Side-chain edits at the interface of a nanobody and a Eubacteriales carrier domain-containing protein

The starting design is a 118-residue nanobody (VHH) that sits against a largely helical face of its target, a carrier domain-containing protein from Eubacteriales, using all three CDR loops. All structures and outcomes described here are computed rather than measured, and real binding may differ.

Target sequence: MIEQIEKNEKLDVVENEVKKAIEANLDMLYSDIRPDLDLSSINIDSMSFIKICASLETTFNFIFDDEMLAISSFKTLEDFISYVKSRAQI

Starting binder sequence: QVQLVESGGGLVQAGGSLRLSCAASRSIDRIIRMGWYRQAPGKQRELVADIFLDAPPRYADSVKGRFTIARDNAKNTAYLQMNSLKPEDTAVYYCNALDLQNLVNGLWGQGTQVTVSS

Structure prediction before any mutation:
């Protein structure tokens, strides 16, 4: 029970940091940054997305696969968060 | 088209220093990540250090405190200062750069041999 609660809290941290990085680099309200957000539907430029990726690499001390530095590699925000969770050692 | 020209490898005794250079033919502002990998015989290529945009530099655990990566924007050059070299650092060192316009195909230098004798 306690170990599962701590693991869930760490996974929530990843989601929150991803949302913060998006809010800091895009003109979006935090409340509009939902897991089902279709990333292909927002017209984000490549440099803004790469800045988000660089922020997350620093926060979670990992390296993006080169091909994952393109927003077209992800369909939804949940897909992106899942990728970050898989690379962050939580 | 970006071209990578690297230099600075060689033979050095353990405890010595080397400085590797990697010059890009275009503005560094288009290159979003630039760094160094190494490959020893029979081993997989591994990241040594890189600079990603304006983030703090990153280092492999095995080189932290001994190696320093730096960028000189005036010269469009990245450097790897390698201090306190060990025989384990013997490898071919490759410069790598990731161009914003082609994220699928990163650019690689030809490699420079670093040999650290005991």
């Amino acid at each position: 029970m306690i170990e599962q609660i701590e693991k869930n809290e760490k996974l929530d941290v990843v989601e929150n940091e991803v949302k913060k990085a998006i809010e800091a680099n895009l003109d979006m309200l935090y409340s509009d940054i939902r897991p089902d957000l279709d990333l292909s539907s927002i017209n984000i430029d490549s440099m803004s997305f790469i800045k988000i990726c660089a922020s997350l690499e620093t926060t979670f001390n990992f390296i993006f696969d080169d091909e994952m530095l393109a927003i077209s590699s992800f369909k939804t925000l949940e897909d992106f968060i899942s990728y970050v969770k898989s690379r962050a050692q939580i | 088209q970006v071209q990578l020209v690297e230099s600075g490898g060689g033979l050095v005794q353990a405890g010595g220093s080397l400085r590797l250079s990697c010059a890009a033919s275009r503005s560094i502002d288009r290159i979003i990540r630039m760094g160094w990998y190494r490959q020893a015989p029979g081993k997989q290529r591994e990241l040594v250090a890189d600079i990603f945009l304006d983030a703090p530099p990153r280092y492999a655990d095995s080189v932290k405190g001994r190696f320093t990566i730096a960028r000189d924007n005036a010269k469009n050059t990245a450097y790897l200062q390698m201090n306190s070299l060990k025989p384990e650092d013997t490898a071919v060192y490759y410069c790598n750069a990731l161009d914003l316009q082609n994220l699928v195909n990163g650019l690689w230098g030809q490699g420079t041999q670093v040999t650290v004798s005991s």

Residues are numbered sequentially along each chain, not by an antibody scheme. In CDR1, binder Ile32 rests on target Ile50, and binder Arg33 forms a salt bridge with target Glu57. In CDR2, binder Phe52 lies against target Ile50, Ala54, Glu57 and Leu69, and binder Leu53 against target Met47, Ile50 and Lys51. Binder Arg58 also pairs with target Glu57, hydrogen-bonds to the backbone of target Phe62 and, like framework Leu47, touches target Ile63. In CDR3, binder Leu98 meets target Asp66, and binder Leu103 covers target Ile50, Leu69 and Ala70.

Each step applies one or more script-chosen edits to the parent, meaning the best binder so far, and compares the variant with it.

Step 1 makes R33F, which is predicted to impair binding severely. The parent's Arg33 offers a positive charge to target Glu57, whereas phenylalanine can form neither a salt bridge nor a conventional side-chain hydrogen bond. The variant cannot be placed on the target with confidence, so the lost pairing is a likely cause but remains an inference. The edit is dropped.

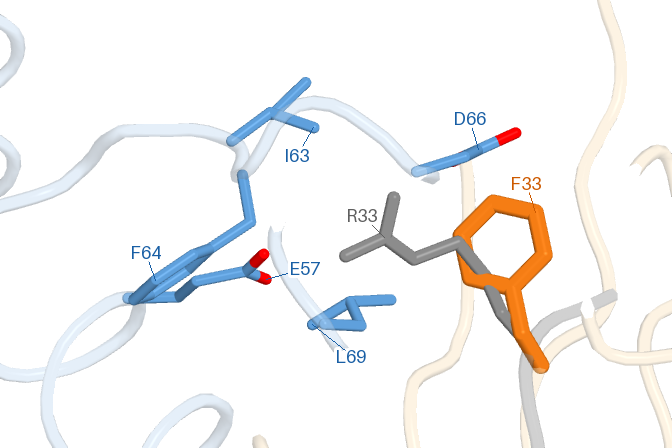
R33F overlaid on the parent's pose, with the old side chain in gray, the new one in orange, and target Glu57, Phe64 and Asp66 among the residues in blue. Only one of the repeated predictions is pictured each time, with dashes for its possible hydrogen bonds; some don't hold up in repeat predictions, and the text doesn't count them.

Next to the parent, the step 2 variant with R33Q and F52L is expected to bind worse. Glutamine keeps binder position 33 polar but lacks the charge that pairs with target Glu57, while leucine reduces the bulk facing target Ile50, Ala54 and Leu69. No reliable pose emerges, and the effects of the two edits cannot be separated. The starting design remains the parent.

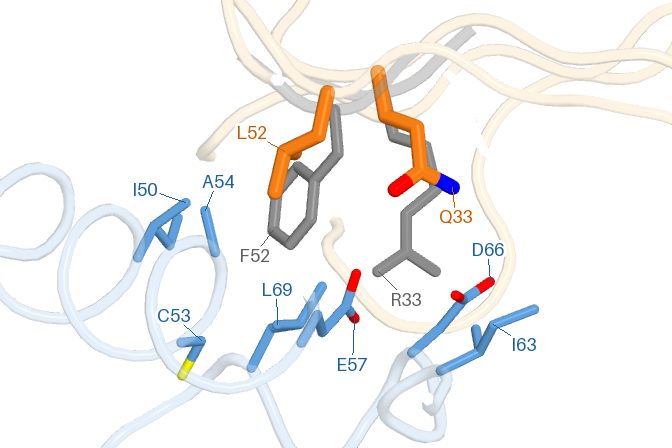
R33Q and F52L on the parent's pose, near target Ile50, Ala54, Glu57 and Leu69.

Once F52L and R58K are made in step 3, the modelled interaction is strengthened. Binder Leu52 stays against target Ala54, Glu57 and Leu69 but no longer reaches target Ile50. Binder Lys58 keeps the contact with target Ile63 and gives up the arginine's salt bridge and backbone hydrogen bond. Meanwhile, binder Arg33 gains a hydrogen bond to the backbone of target Phe64. The smaller side chains may let the loops settle more favorably, although neither edit can be credited alone. Both are carried forward.

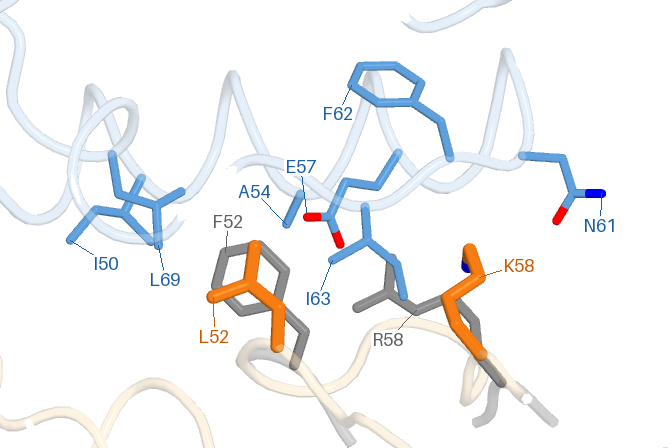
F52L and R58K beside target Ala54, Glu57, Phe62, Ile63 and Leu69.

In step 4, the affinity predicted for L53A shows little departure from the parent's. Binder Leu53 lies across target Met47, Ile50 and Lys51, whereas alanine only grazes the first two. Binder Ile32 picks up a contact with target Met47, which may offset the lost nonpolar packing. The full leucine side chain thus seems dispensable in this parent, but with no gain, the edit is not kept.

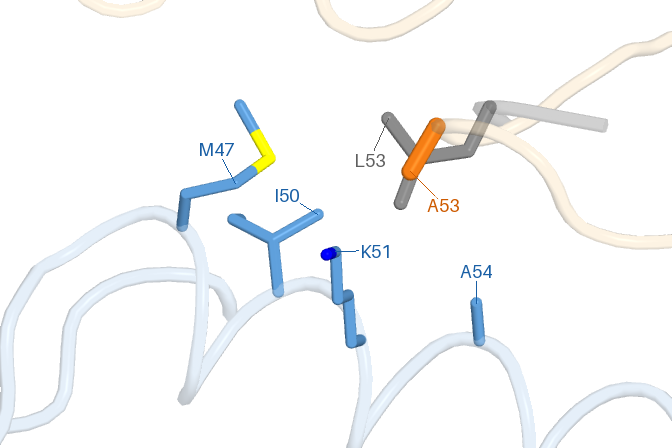
L53A beside target Met47, Ile50 and Lys51.

What L52H does in step 5 is sharply reduce predicted binding. Binder Leu52 occupies a site formed by target Ala54, Glu57 and Leu69. A polar imidazole ring probably suits this mostly nonpolar packing poorly, despite the nearby acid, though there is no trustworthy pose to confirm it. Leucine stays.

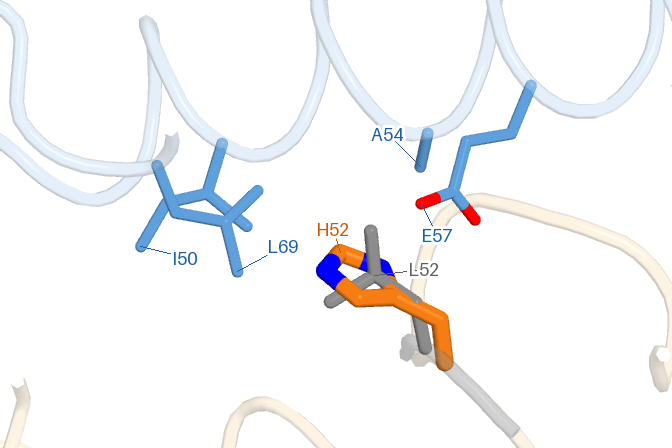
L52H on the parent's pose, near target Ile50, Ala54, Glu57 and Leu69.

For computed binding, R33H in step 6 is very harmful. In the current parent, Arg33 forms salt bridges with both Glu57 and Asp66 of the target and hydrogen-bonds to its Phe64 backbone. Histidine is shorter and mostly uncharged at neutral pH, so it is unlikely to span these partners. The variant's position on the target is uncertain, and the parent is retained.

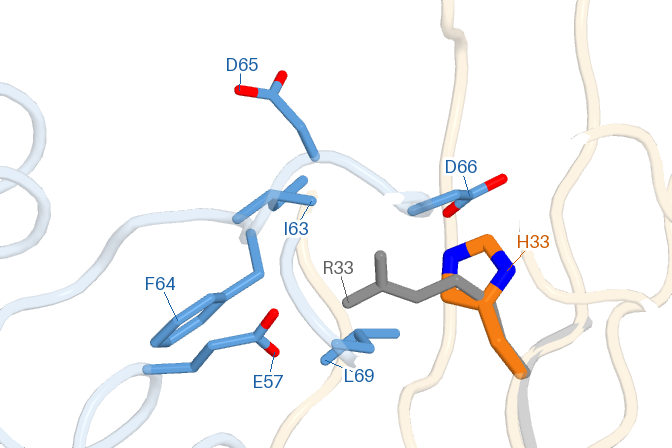
R33H on the parent's pose, near target Glu57, Phe64 and Asp66.

Step 7 combines K58Y and L103Y, which together are predicted to impair binding greatly. In the parent, Lys58 touches target Ile63, and Leu103 lies on target Leu69 and Ala70. Tyrosine brings a broad, rigid ring to each site and could crowd either one. Without a dependable pose or separate variants, the loss cannot be assigned, and both edits are discarded.

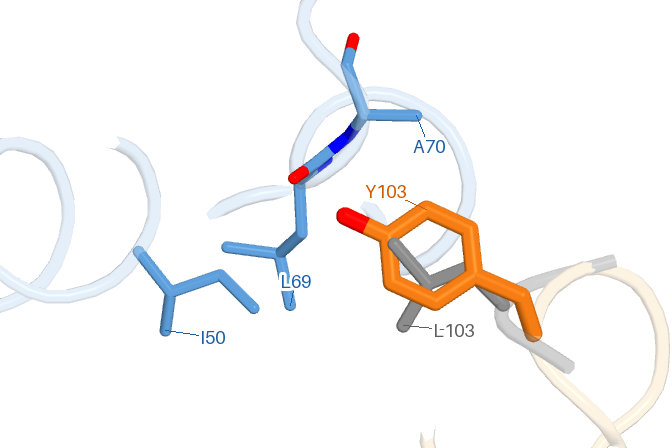
L103Y on the parent's pose, near target Ile50, Leu69 and Ala70.

Compared with the parent, the R30H and L98S variant of step 8 is modelled to bind worse. Binder Arg30 only brushes target Met47, while binder Leu98 rests against target Asp66, and neither replacement keeps a consistent contact. Shortening the leucine to a small polar serine removes the more substantial interaction, but either edit may contribute. Neither is kept.

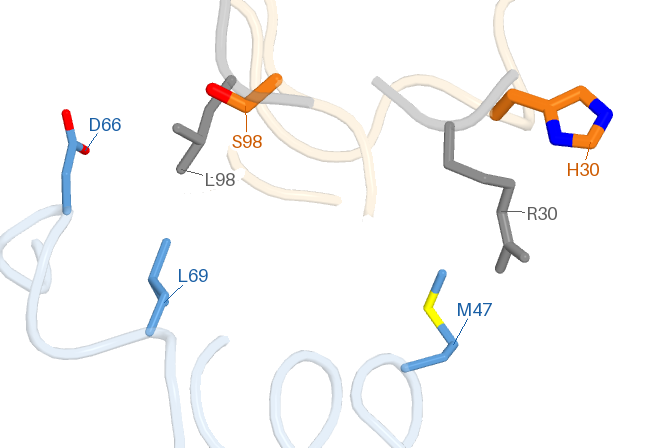
R30H and L98S with target Met47, Asp66 and Leu69.

Once I32Y and L98F are made in step 9, the predicted interaction is badly undermined. The parent uses aliphatic side chains at both sites, Ile32 against target Ile50 and Leu98 against target Asp66. Larger aromatic rings may not fit at one or both, but the variant's placement is too uncertain to show this. The parent is unchanged.

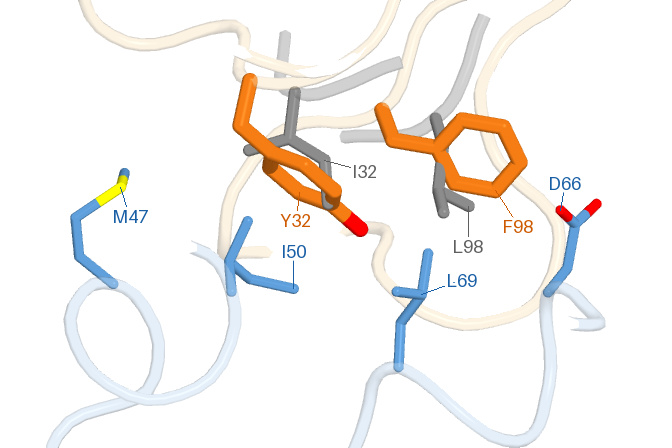
I32Y and L98F with target Met47, Ile50, Asp66 and Leu69.

In step 10, the affinity computed for K58V is an improvement over the parent's. Lysine contacts only target Ile63, whereas valine nestles against target Glu57, Asn61, Phe62 and Ile63. Other parts of CDR2 also engage: binder Leu52 reaches target Cys53, binder Ala55 meets target Ala54, and the backbone of binder Pro56 hydrogen-bonds to target Thr58. A compact nonpolar side chain appears to let the loop lie closer than a long charged one does. This variant becomes the parent.

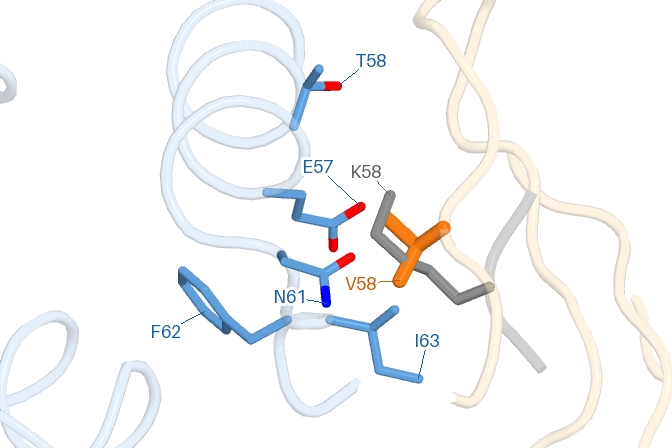
K58V beside target Glu57, Thr58, Asn61, Phe62 and Ile63.

The effect of L52I in step 11 is to reduce expected binding steeply. Binder Leu52 now contacts target Ile50, Cys53, Ala54, Glu57 and Leu69, of which isoleucine retains only Ala54 and Glu57. Binder Leu53 also loses target Lys51, and binder Ala55 loses target Ala54. The two isomers are alike in size and hydrophobicity, which points to shape: branching next to the backbone probably fills the site less well and disturbs the neighboring residues. The edit is rejected.

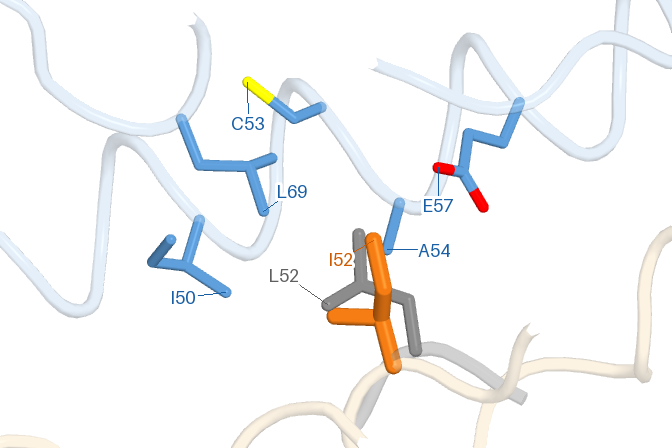
L52I among target Ile50, Cys53, Ala54, Glu57 and Leu69.

For predicted binding, D54G in step 12 is strongly detrimental. Binder Asp54 has no lasting contact with the target, and the glycine variant has no well-defined pose, so contacts do not explain the result. One possibility is that glycine loosens the CDR2 loop that presents Leu52 and Leu53. Aspartate is retained.

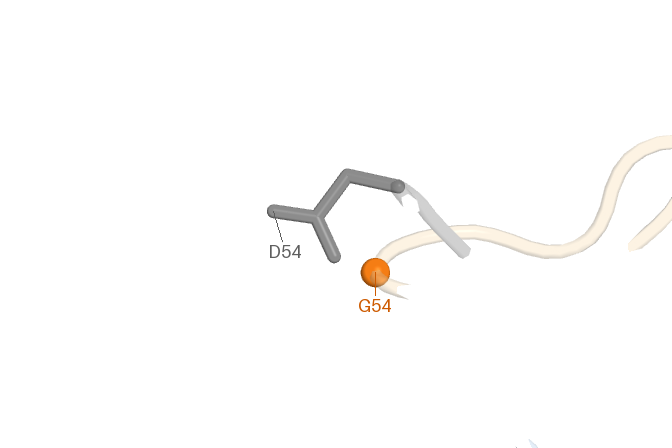
D54G on the parent's pose, with no target residue near enough to be drawn.

Step 13 makes L52M, which is predicted to impair binding. Methionine touches the same target residues as leucine, namely Ile50, Cys53, Ala54, Glu57 and Leu69, so the contacts alone do not account for the decline. Its flexible, unbranched chain may fit less snugly or cost more to hold still. The loss is milder than with isoleucine, but the parent keeps Leu52.

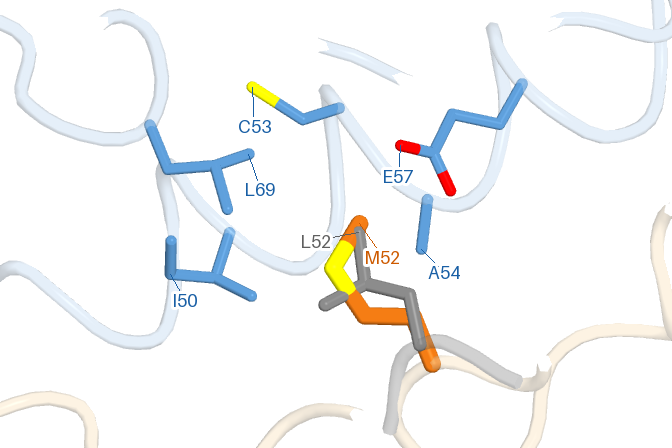
L52M among target Ile50, Cys53, Ala54, Glu57 and Leu69.

Next to the parent, the step 14 variant with L53A and L100F is expected to bind far worse. Binder Leu53 and Leu100 both lean on target Met47, and Leu53 also covers target Ile50 and Lys51. No credible pose is found for the variant. The tolerance of L53A in step 4 casts suspicion on the bulkier Phe100, but that step had a different parent, and altering both sides of target Met47 at once could also be responsible. Both edits are dropped.

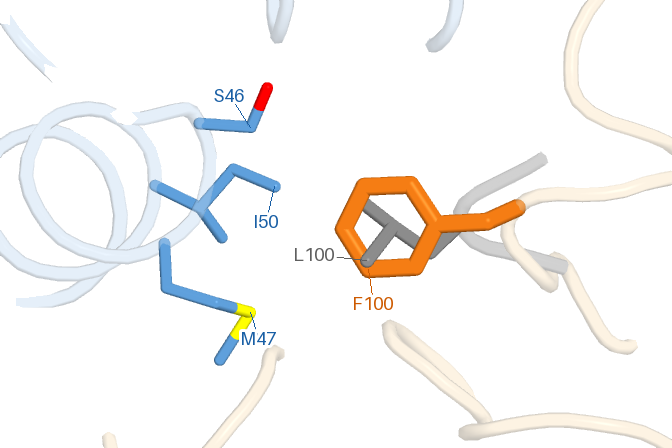
L100F on the parent's pose, near target Ser46, Met47 and Ile50.

Once R33Y is made in step 15, the modelled interaction is greatly weakened. Tyrosine has a hydroxyl that can hydrogen-bond, but it lacks the charge with which binder Arg33 joins target Glu57 and Asp66. The variant cannot be positioned reliably, and as with phenylalanine, the loss of salt bridging is a plausible reason. Arginine stays.

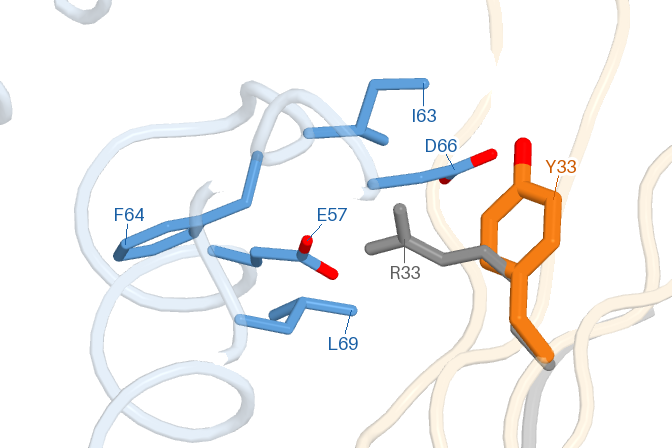
R33Y on the parent's pose, near target Glu57, Phe64 and Asp66.

In step 16, the affinity predicted for L53Q shows a large decline from the parent's. Glutamine puts a polar amide where leucine meets target Met47, Ile50 and Lys51, and the resulting pose is uncertain. Since alanine is tolerated here in an earlier parent, lost packing alone is an incomplete explanation. Burying an amide against nonpolar residues may cost more than leaving a gap, or the present parent may depend more on Leu53. The edit is not carried forward.

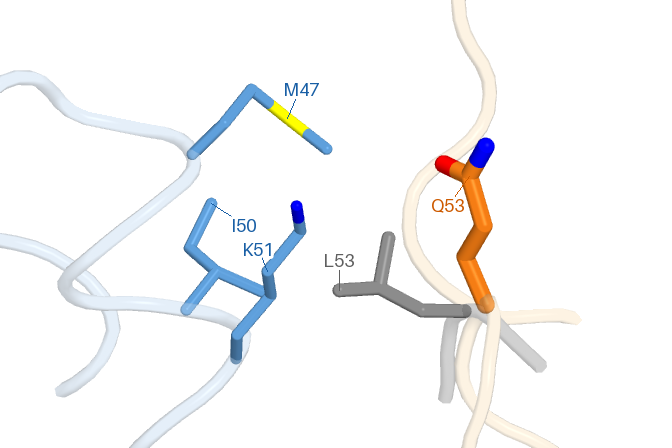
L53Q on the parent's pose, near target Met47, Ile50 and Lys51.

What R33H does in step 17, now in the parent carrying Val58, is again to reduce computed binding drastically. No convincing pose results, and histidine presumably still cannot replace arginine's links to target Glu57, Asp66 and the Phe64 backbone. The more extensive CDR2 packing does not appear to make up for them. The parent stands.

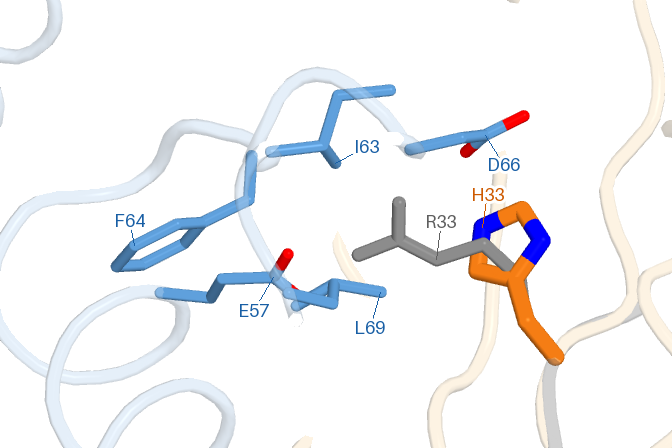
R33H on the parent's pose, near target Glu57, Ile63, Phe64 and Asp66.

For expected binding, the pair R33Y and V58R in step 18 is very harmful. It removes the arginine that bridges target Glu57 and Asp66, and puts a long charged chain where valine fits against target Glu57, Asn61, Phe62 and Ile63. Although binder Arg58 pairs with target Glu57 in the starting design, restoring it does not rescue R33Y, and the variant has no dependable placement. Neither edit is kept.

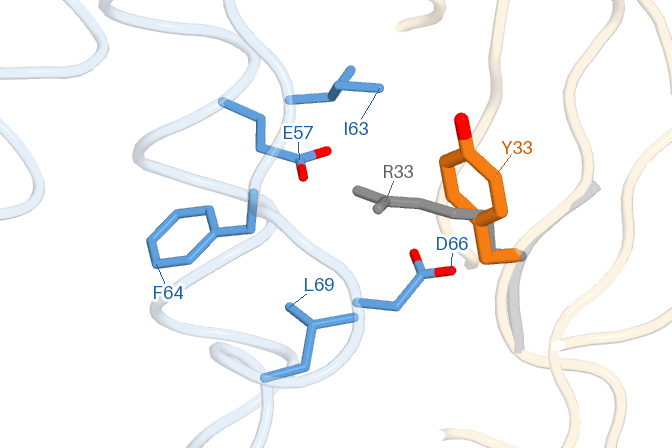
R33Y on the parent's pose, near target Glu57, Ile63, Phe64 and Asp66.

The best design overall is the variant from step 10, which differs from the start by F52L and R58V. It is predicted to bind far better than the starting design, and its interface is modelled with moderate confidence.

Final binder sequence: QVQLVESGGGLVQAGGSLRLSCAASRSIDRIIRMGWYRQAPGKQRELVADILLDAPPVYADSVKGRFTIARDNAKNTAYLQMNSLKPEDTAVYYCNALDLQNLVNGLWGQGTQVTVSS

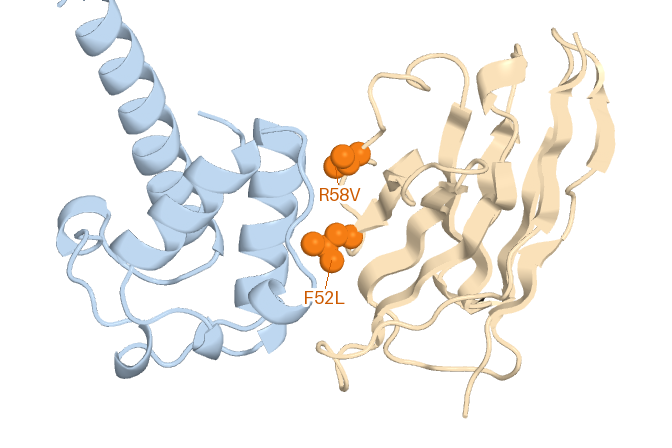
The whole final complex, with the target in pale blue, the binder in pale orange and the side chains that differ from the start as orange spheres.

Against this target, the predictions favor a charged anchor surrounded by closely fitting aliphatic side chains. The anchor is arginine at binder position 33, which reaches target Glu57, Asp66 and the Phe64 backbone, and every variant lacking it fares worse. Binder position 52 favors leucine over isoleucine, methionine or histidine in the site lined by target Ile50, Cys53, Ala54, Glu57 and Leu69. Binder position 58 favors compact valine over lysine against the target loop from Asn61 to Ile63. Binder position 53 is best kept nonpolar, with leucine retained and alanine tolerated in one parent.

Around this core, binder Ile32, Leu47, Leu98, Leu100 and Leu103 supply further packing. Binder Asp50 touches target Ile63 but lies near the like charge of target Glu57, and no step tests whether that matters. The predictions argue against removing the charge at binder position 33, placing polar groups at 52 or 53, and introducing glycine at 54, even though that position makes no steady contact. They also disfavor aromatic rings at binder positions 32, 58, 98, 100 and 103, although that evidence comes only from paired edits.